Side-chain edits in a minibinder against a YqcC-like protein

The target is a YqcC-like domain-containing protein from Pseudoalteromonas.

Target sequence: MSKNTQVNELLRRLTRVLIDAQLWLLTPIEPKKLLSSEPFFCDTLQFEQWLQFVFIPKLQQLLDARSPLPTKVSIAPMAEVHFSDHACFLSLHTVLSELDDTLSGGKAC

Starting binder sequence: MTEFERAFKRAFREFMRGVRESKTAEEMEREFEKFERKMEREFRRYATPRNYRKDRRLLEAVLGLGRIILYFIIHP

Predicted complex (target, then binder):
Amino acid sequence: MSKNTQVNELLRRLTRVLIDAQLWLLTPIEPKKLLSSEPFFCDTLQFEQWLQFVFIPKLQQLLDARSPLPTKVSIAPMAEVHFSDHACFLSLHTVLSELDDTLSGGKAC
Amino acid sequence: MTEFERAFKRAFREFMRGVRESKTAEEMEREFEKFERKMEREFRRYATPRNYRKDRRLLEAVLGLGRIILYFIIHP
Repeated sequence: MSKNTQVNELLRRLTRVLIDAQLWLLTPIEPKKLLSSEPFFCDTLQFEQWLQFVFIPKLQQLLDARSPLPTKVSIAPMAEVHFSDHACFLSLHTVLSELDDTLSGGKAC
Repeated sequence: MTEFERAFKRAFREFMRGVRESKTAEEMEREFEKFERKMEREFRRYATPRNYRKDRRLLEAVLGLGRIILYFIIHP
């Protein structure tokens, strides 16, 4: 299975995890929140909203264009910071860890 | 809000300003390296046995997030 195919599958799993945890927004996010000048959109977006509206679409865009994918990726720690007490934590952390590993060439950390 | 979290917000704001003012990907990478060194320094400054594991996870999280955001900026 190619790296791009594996990443595609992982993005679908990430989306499913967010939907099943009722973290996936079905309504448009306010345009102001996507135009924030603050870093990480940390004043306007929660981590799961950043995943839905920034991370997943941007990575999908790179895949569709067959552009180079990032190779130094570590986003699973954000789940540890924000979701360690949430019921979806194990599922979310697992898929993000697999994304980190797959994008980073199969190396842990 | 902890002192480390406050230091993070200041440092990240400086990082993003530096990236916005940068004209090359090389300059942007140097801004990330400055941010990384500053965050490691602030982590050591404020670390205590009580908060070490939590702040270490936050350090790893913010560095990971900053790197991927930079990648998206360099590769639109």

Every structure and binding outcome here is a computer prediction, not a measurement.

Q: With the starting binder as the template, is A61W tolerated without loss of predicted affinity?

A: No, predicted affinity falls sharply. Ala61, on the binder's third helix, rests against target Pro77 and Met78, whereas the mutant cannot be placed reliably on the target. The large indole probably overfills a space suited to a methyl group. The template keeps alanine.

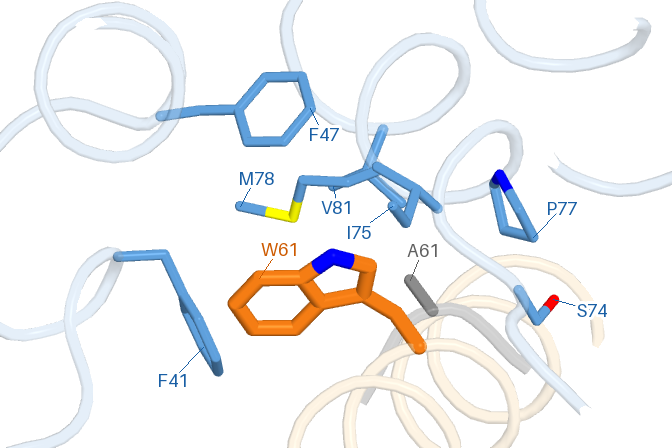
A61W near target Pro77, Met78 and Val81, with the old side chain in gray, the new one in orange and target residues in blue. Here and below, any dashes link polar atoms that lie close in one sampled model; the description keeps to bonds found in a majority of the models.

Q: How about A61R: good idea or bad idea for binding?

A: Bad idea; modelled binding drops steeply, and Ala61 stays. Again no dependable complex emerges. Arginine is more flexible than tryptophan, but it is long and charged, which likely suits the close, nonpolar contact with target Pro77 and Met78 poorly.

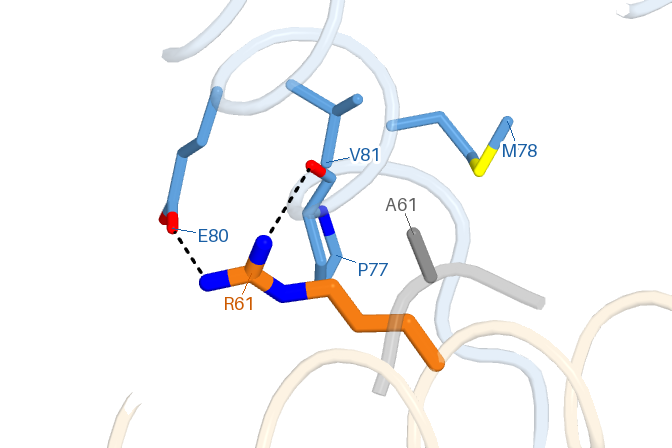
A61R with target Pro77, Met78, Glu80 and Val81.

Q: What verdict would you give F12L for binding the target?

A: Neutral; predicted binding is about flat. Phe12, on the binder's first helix, lies against target Pro39 and Phe40, while leucine meets target Cys42 instead. One hydrophobic contact seems to substitute for another. The template retains Phe12.

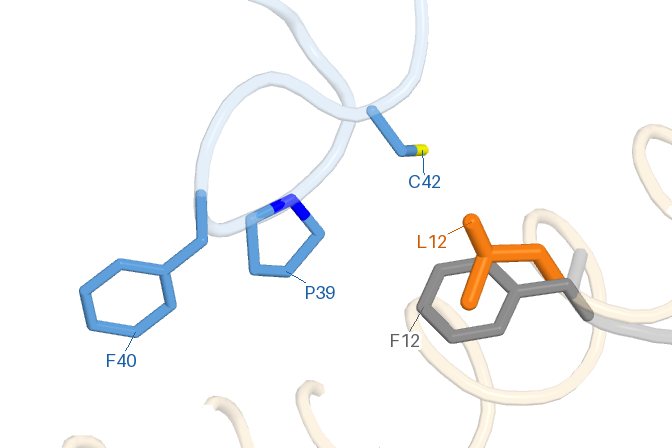
F12L with target Pro39, Phe40 and Cys42.

Q: Is R67E tolerated without loss of computed affinity?

A: Yes, with computed affinity essentially unchanged. Arg67, on the binder's third helix, holds a positive charge close to target Lys72. Glutamate keeps the contact and turns the like-charge pairing into a salt bridge. Water may screen these charges enough that neither arrangement matters much. The edit is not carried forward.

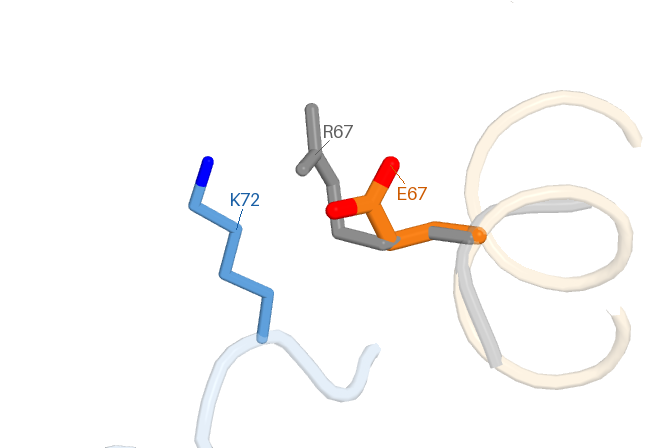
R67E beside target Lys72.

Q: R20S: good idea or bad idea for binding?

A: Neither, really. Predicted binding holds steady. Arg20, on the binder's first helix, touches Ser37 in a target loop, and serine makes no lasting contact. Binder Ile69 also loses touch with target Phe40. Neither contact appears essential, and the template is unchanged.

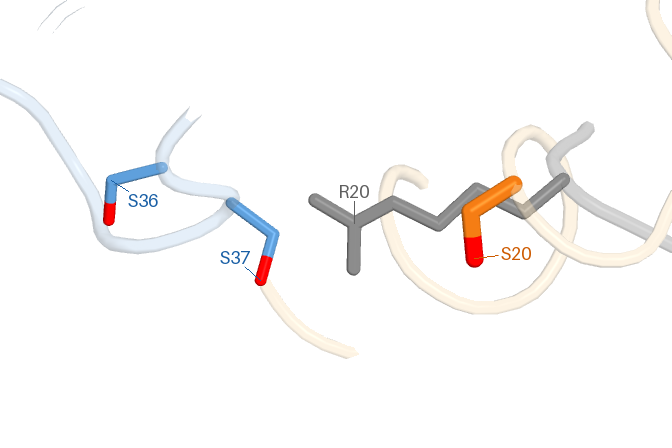
R20S with target Ser36 and Ser37.

Q: What is the verdict on R20M?

A: Neutral; modelled binding stays level, so Arg20 remains. Methionine also gives up target Ser37, while binder Ile69 picks up target Trp50. A short polar residue and a longer nonpolar one fare alike, suggesting that this position contributes little.

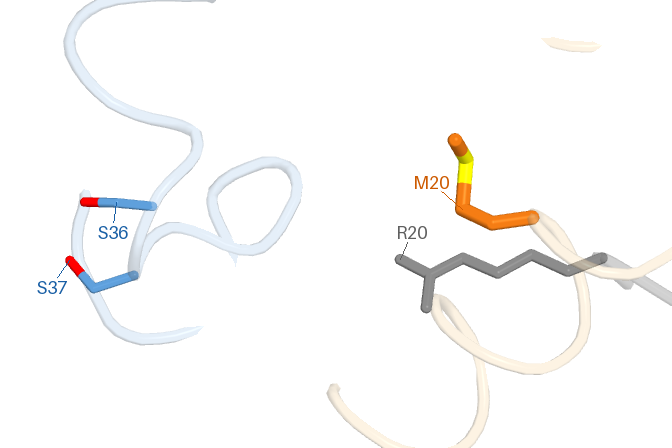
R20M with target Ser36 and Ser37.

Q: Can the binder take G64L without losing predicted affinity?

A: No, the predicted loss is large. Gly64, on the binder's third helix, only grazes target Ser74, and leucine leaves no trustworthy bound arrangement. Having no side chain probably lets the helix approach closely here, so a faint contact need not mean spare room. Gly64 stays.

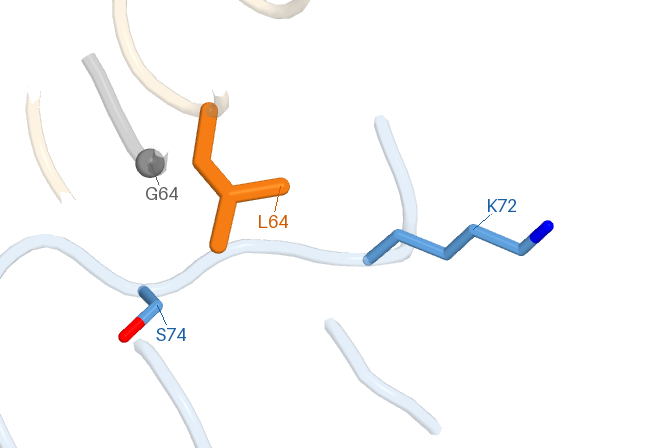
G64L with target Lys72 and Ser74.

Q: Is R57T a good idea or a bad idea for binding?

A: Good idea; predicted affinity rises. Arg57, on the binder's third helix, forms a salt bridge with target Glu80. Threonine trades it for packing against target Pro77 and Glu80, and binder Leu65 gains contact with target Phe41. The compact side chain may seat the helix more snugly, outweighing the lost charge pair. This mutant becomes the template.

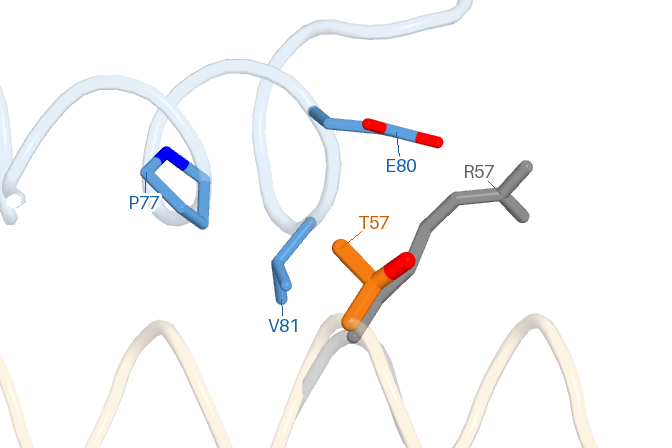
R57T with target Pro77, Glu80 and Val81.

Q: What verdict would you give F72L?

A: Unfavourable; computed binding goes down. Phe72, late in the binder's third helix, nestles against target Phe55, Lys58 and Leu59. Leucine retains only the lysine contact, and binder Leu65 loses target Phe41. The aromatic ring likely covers a stretch of target helix that leucine cannot span. The template keeps Phe72.

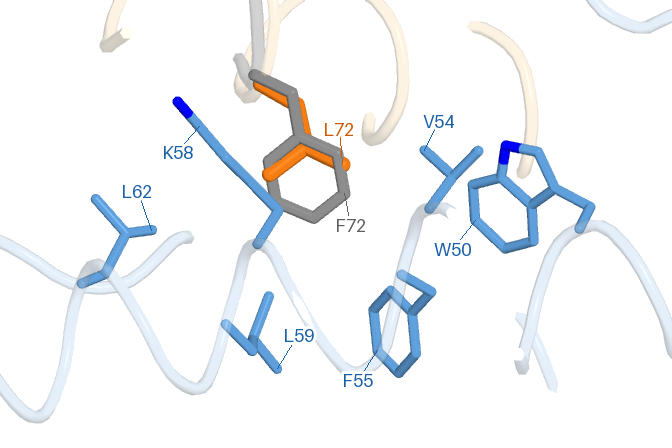
F72L with target Phe55, Lys58, Leu59 and their neighbours.

Q: Is K38R tolerated without loss of modelled affinity?

A: Yes, modelled affinity is about the same. Position 38 lies on the binder's second helix, where neither positive side chain engages the target steadily. Binder Ile68 gains contact with target Ile75 to no evident benefit, and the edit is left out.

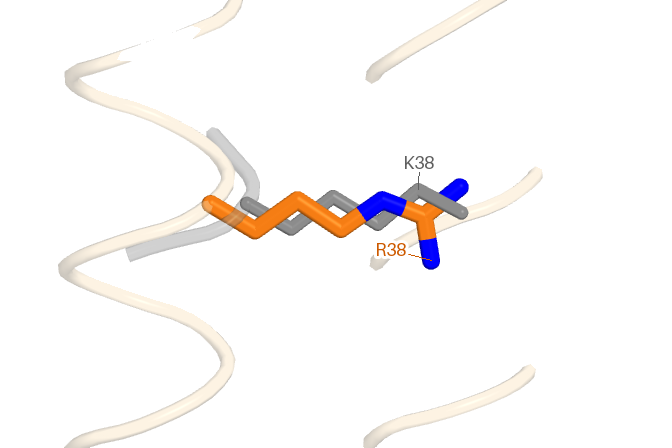
K38R, with no target residue near enough to draw.

Q: And A61Y: good idea or bad idea?

A: Bad idea; predicted binding drops far below the template's. Alanine's fit against target Pro77 and Met78 gives way to an unreliable placement of the whole binder. Tyrosine, tryptophan and arginine differ chemically but are all large, which points to size as the shared problem. Ala61 is retained.

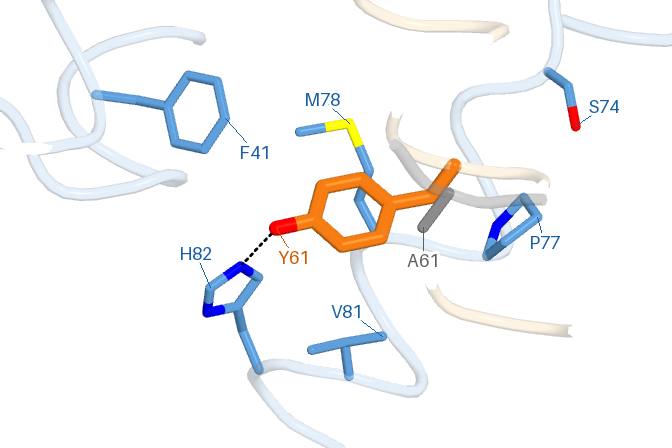
A61Y with target Phe41, Pro77, Met78 and Val81.

Q: How would you judge I69V for binding the target?

A: Neutral; expected binding is flat. Ile69, on the binder's third helix, leans on target Phe40, whereas the shorter valine just brushes target Phe40 and Trp50. Full contact here seems dispensable. The template keeps isoleucine.

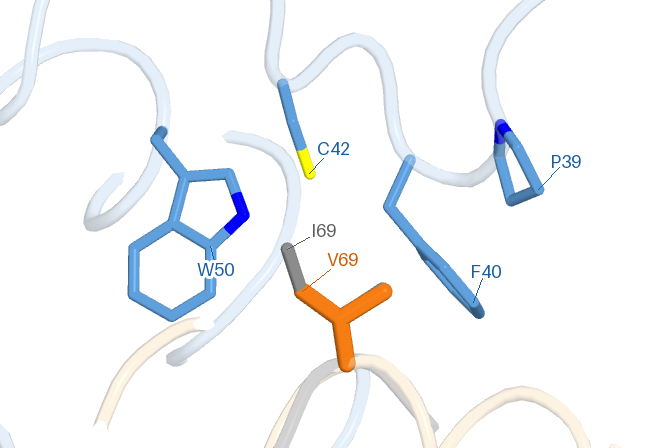
I69V with target Pro39, Phe40, Cys42 and Trp50.

Q: Is R20S tolerated now that the template carries Thr57?

A: Yes, with predicted affinity much as before. In this template Arg20 only skims target Ser37, so serine has little to lose by letting go. Binder Lys9 gains contact with target Pro39, without apparent advantage. The edit is again set aside.

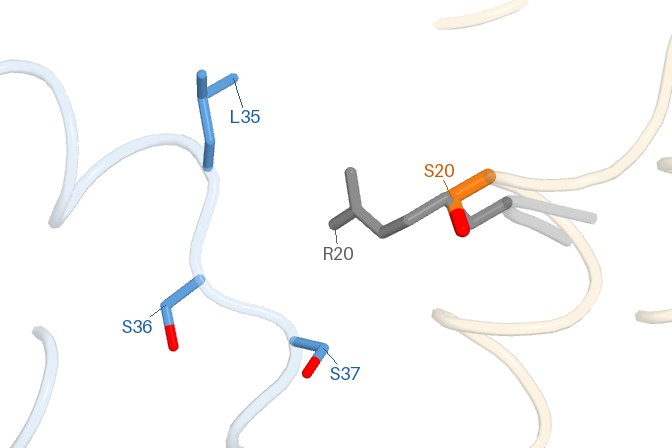
R20S with target Leu35, Ser36 and Ser37.

Q: F4L: good idea or bad idea for binding?

A: Good idea; predicted affinity rises greatly, and this mutant becomes the template. Neither phenylalanine nor leucine at this site on the binder's first helix makes lasting contact with the target. Elsewhere, binder Ile68 gains target Ile75 and binder Tyr71 gains target Leu62, while binder Leu65 loses target Phe41. The binder's helices may settle differently, but the contacts do not clearly explain so large a gain.

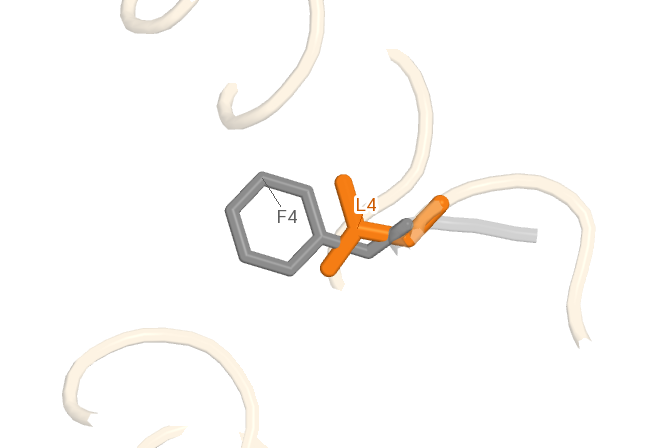
F4L, with no target residue near enough to draw.

Q: What verdict does L65R get?

A: Strongly unfavourable; modelled binding falls a long way. Leu65, on the binder's third helix, sits among target Phe40, Trp50 and Met78. Arginine finds no stable partner, and the binder docks differently. Burying a charge in that hydrophobic cluster is probably too costly. The template keeps Leu65.

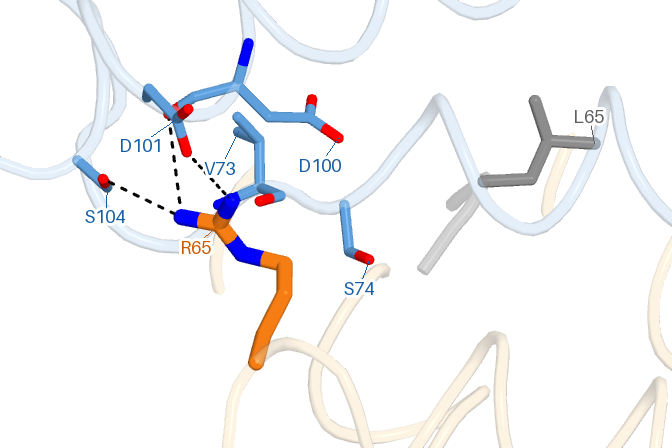
L65R, with the old binder overlaid on the new pose, near target Val73, Ser74, Asp100, Asp101 and Ser104.

Q: Is R20Q tolerated without loss of predicted affinity?

A: Yes, predicted affinity hardly moves. Glutamine drops arginine's contact with target Ser37, as serine and methionine do, reinforcing the inference that binder position 20 is peripheral. The template stays as it is.

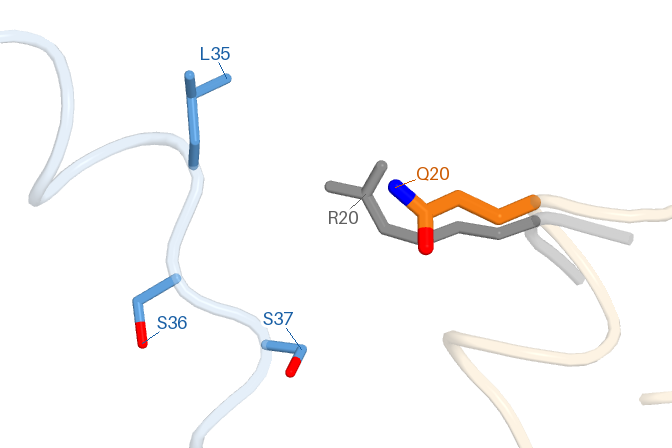
R20Q with target Leu35, Ser36 and Ser37.

Q: How about K9R: good idea or bad idea?

A: Neither, really. Computed binding holds steady. Lys9, on the binder's first helix, lies against target Phe41 and Cys42. On the target, arginine keeps Cys42, exchanges Phe41 for Pro39 and Phe40, and forms a salt bridge with Glu38. The cost of ordering and desolvating it may offset these additions. Lys9 remains.

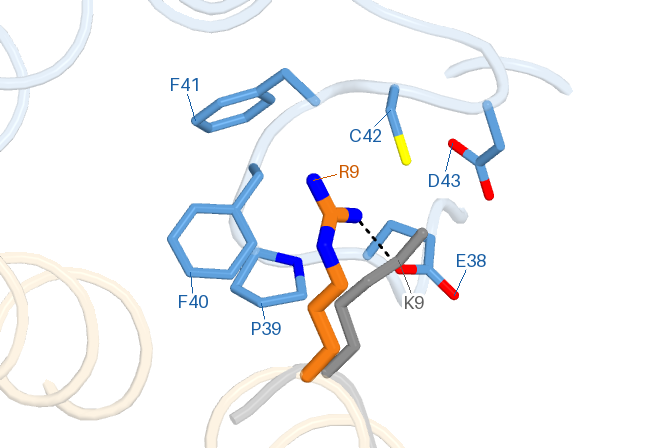
K9R with target Glu38, Pro39, Phe40, Phe41 and Cys42.

Q: What verdict would you give Y71E?

A: Unfavourable; predicted binding goes down. Tyr71, on the binder's third helix, presses against target Leu62, Leu69 and Pro70 and hydrogen-bonds to the backbone of target Pro68 and Leu69. Glutamate touches target Pro70 and Lys72 but loses those bonds. Elsewhere, binder Val62 and Ile68 gain target Phe40 and Val73, respectively, while binder Arg13, Thr57 and Leu65 lose their respective packing against target Glu38, Pro77 and Met78. Tyrosine's ring and hydroxyl probably both help, though this mutant cannot separate them. Tyr71 stays.

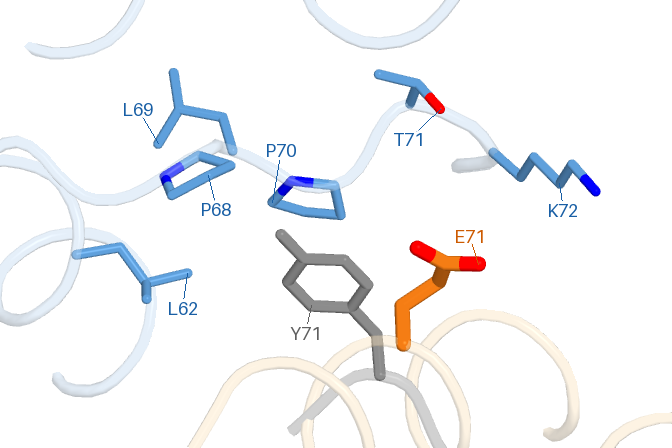
Y71E with target Leu62, Pro68, Leu69, Pro70 and Lys72.

The best design overall carries F4L/R57T. It is predicted to bind far better than the starting binder, and its interface is modelled with confidence.

Final binder sequence: MTELERAFKRAFREFMRGVRESKTAEEMEREFEKFERKMEREFRRYATPRNYRKDRTLLEAVLGLGRIILYFIIHP

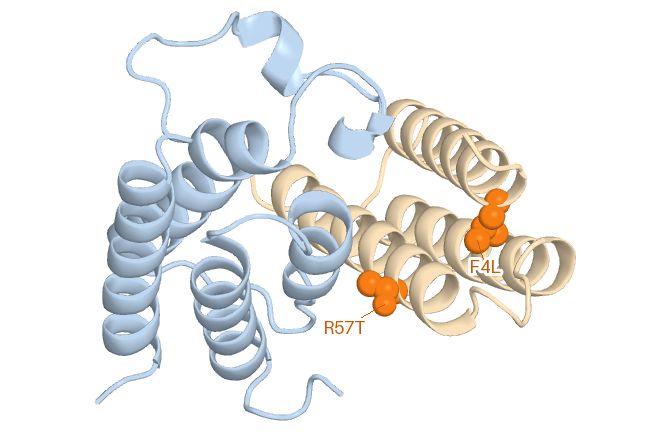
The final complex, with the target in pale blue, the binder in pale orange and the F4L/R57T side chains as orange spheres.

Against this target, the predictions favour a binder that lays a largely hydrophobic face of its third helix close to the surface. Binder Leu65 supplies a nonpolar side chain for target Phe40, Trp50 and Met78. Binder Tyr71 offers a ring and hydrogen bonds to the target's Pro68 to Pro70 loop, and binder Phe72 spreads a ring across target Val54, Phe55, Lys58 and Leu59. Binder Ile68 joins this hydrophobic face and binder Arg13 pairs with target Glu38, although no mutant tests either.

The predictions also favour small side chains where the binder seems to approach most closely: alanine at 61, glycine at 64, and threonine over arginine at 57. Away from the interface, they prefer leucine to phenylalanine at binder position 4, for uncertain reasons. Binder positions 9, 12, 20, 38, 67 and 69 accept the edits tried, and even new salt bridges at 9 and 67 bring no predicted gain. The things to avoid in the binder are bulk at 61 or 64, a charged side chain such as arginine at 65, and loss of the aromatic residue at 71 or 72.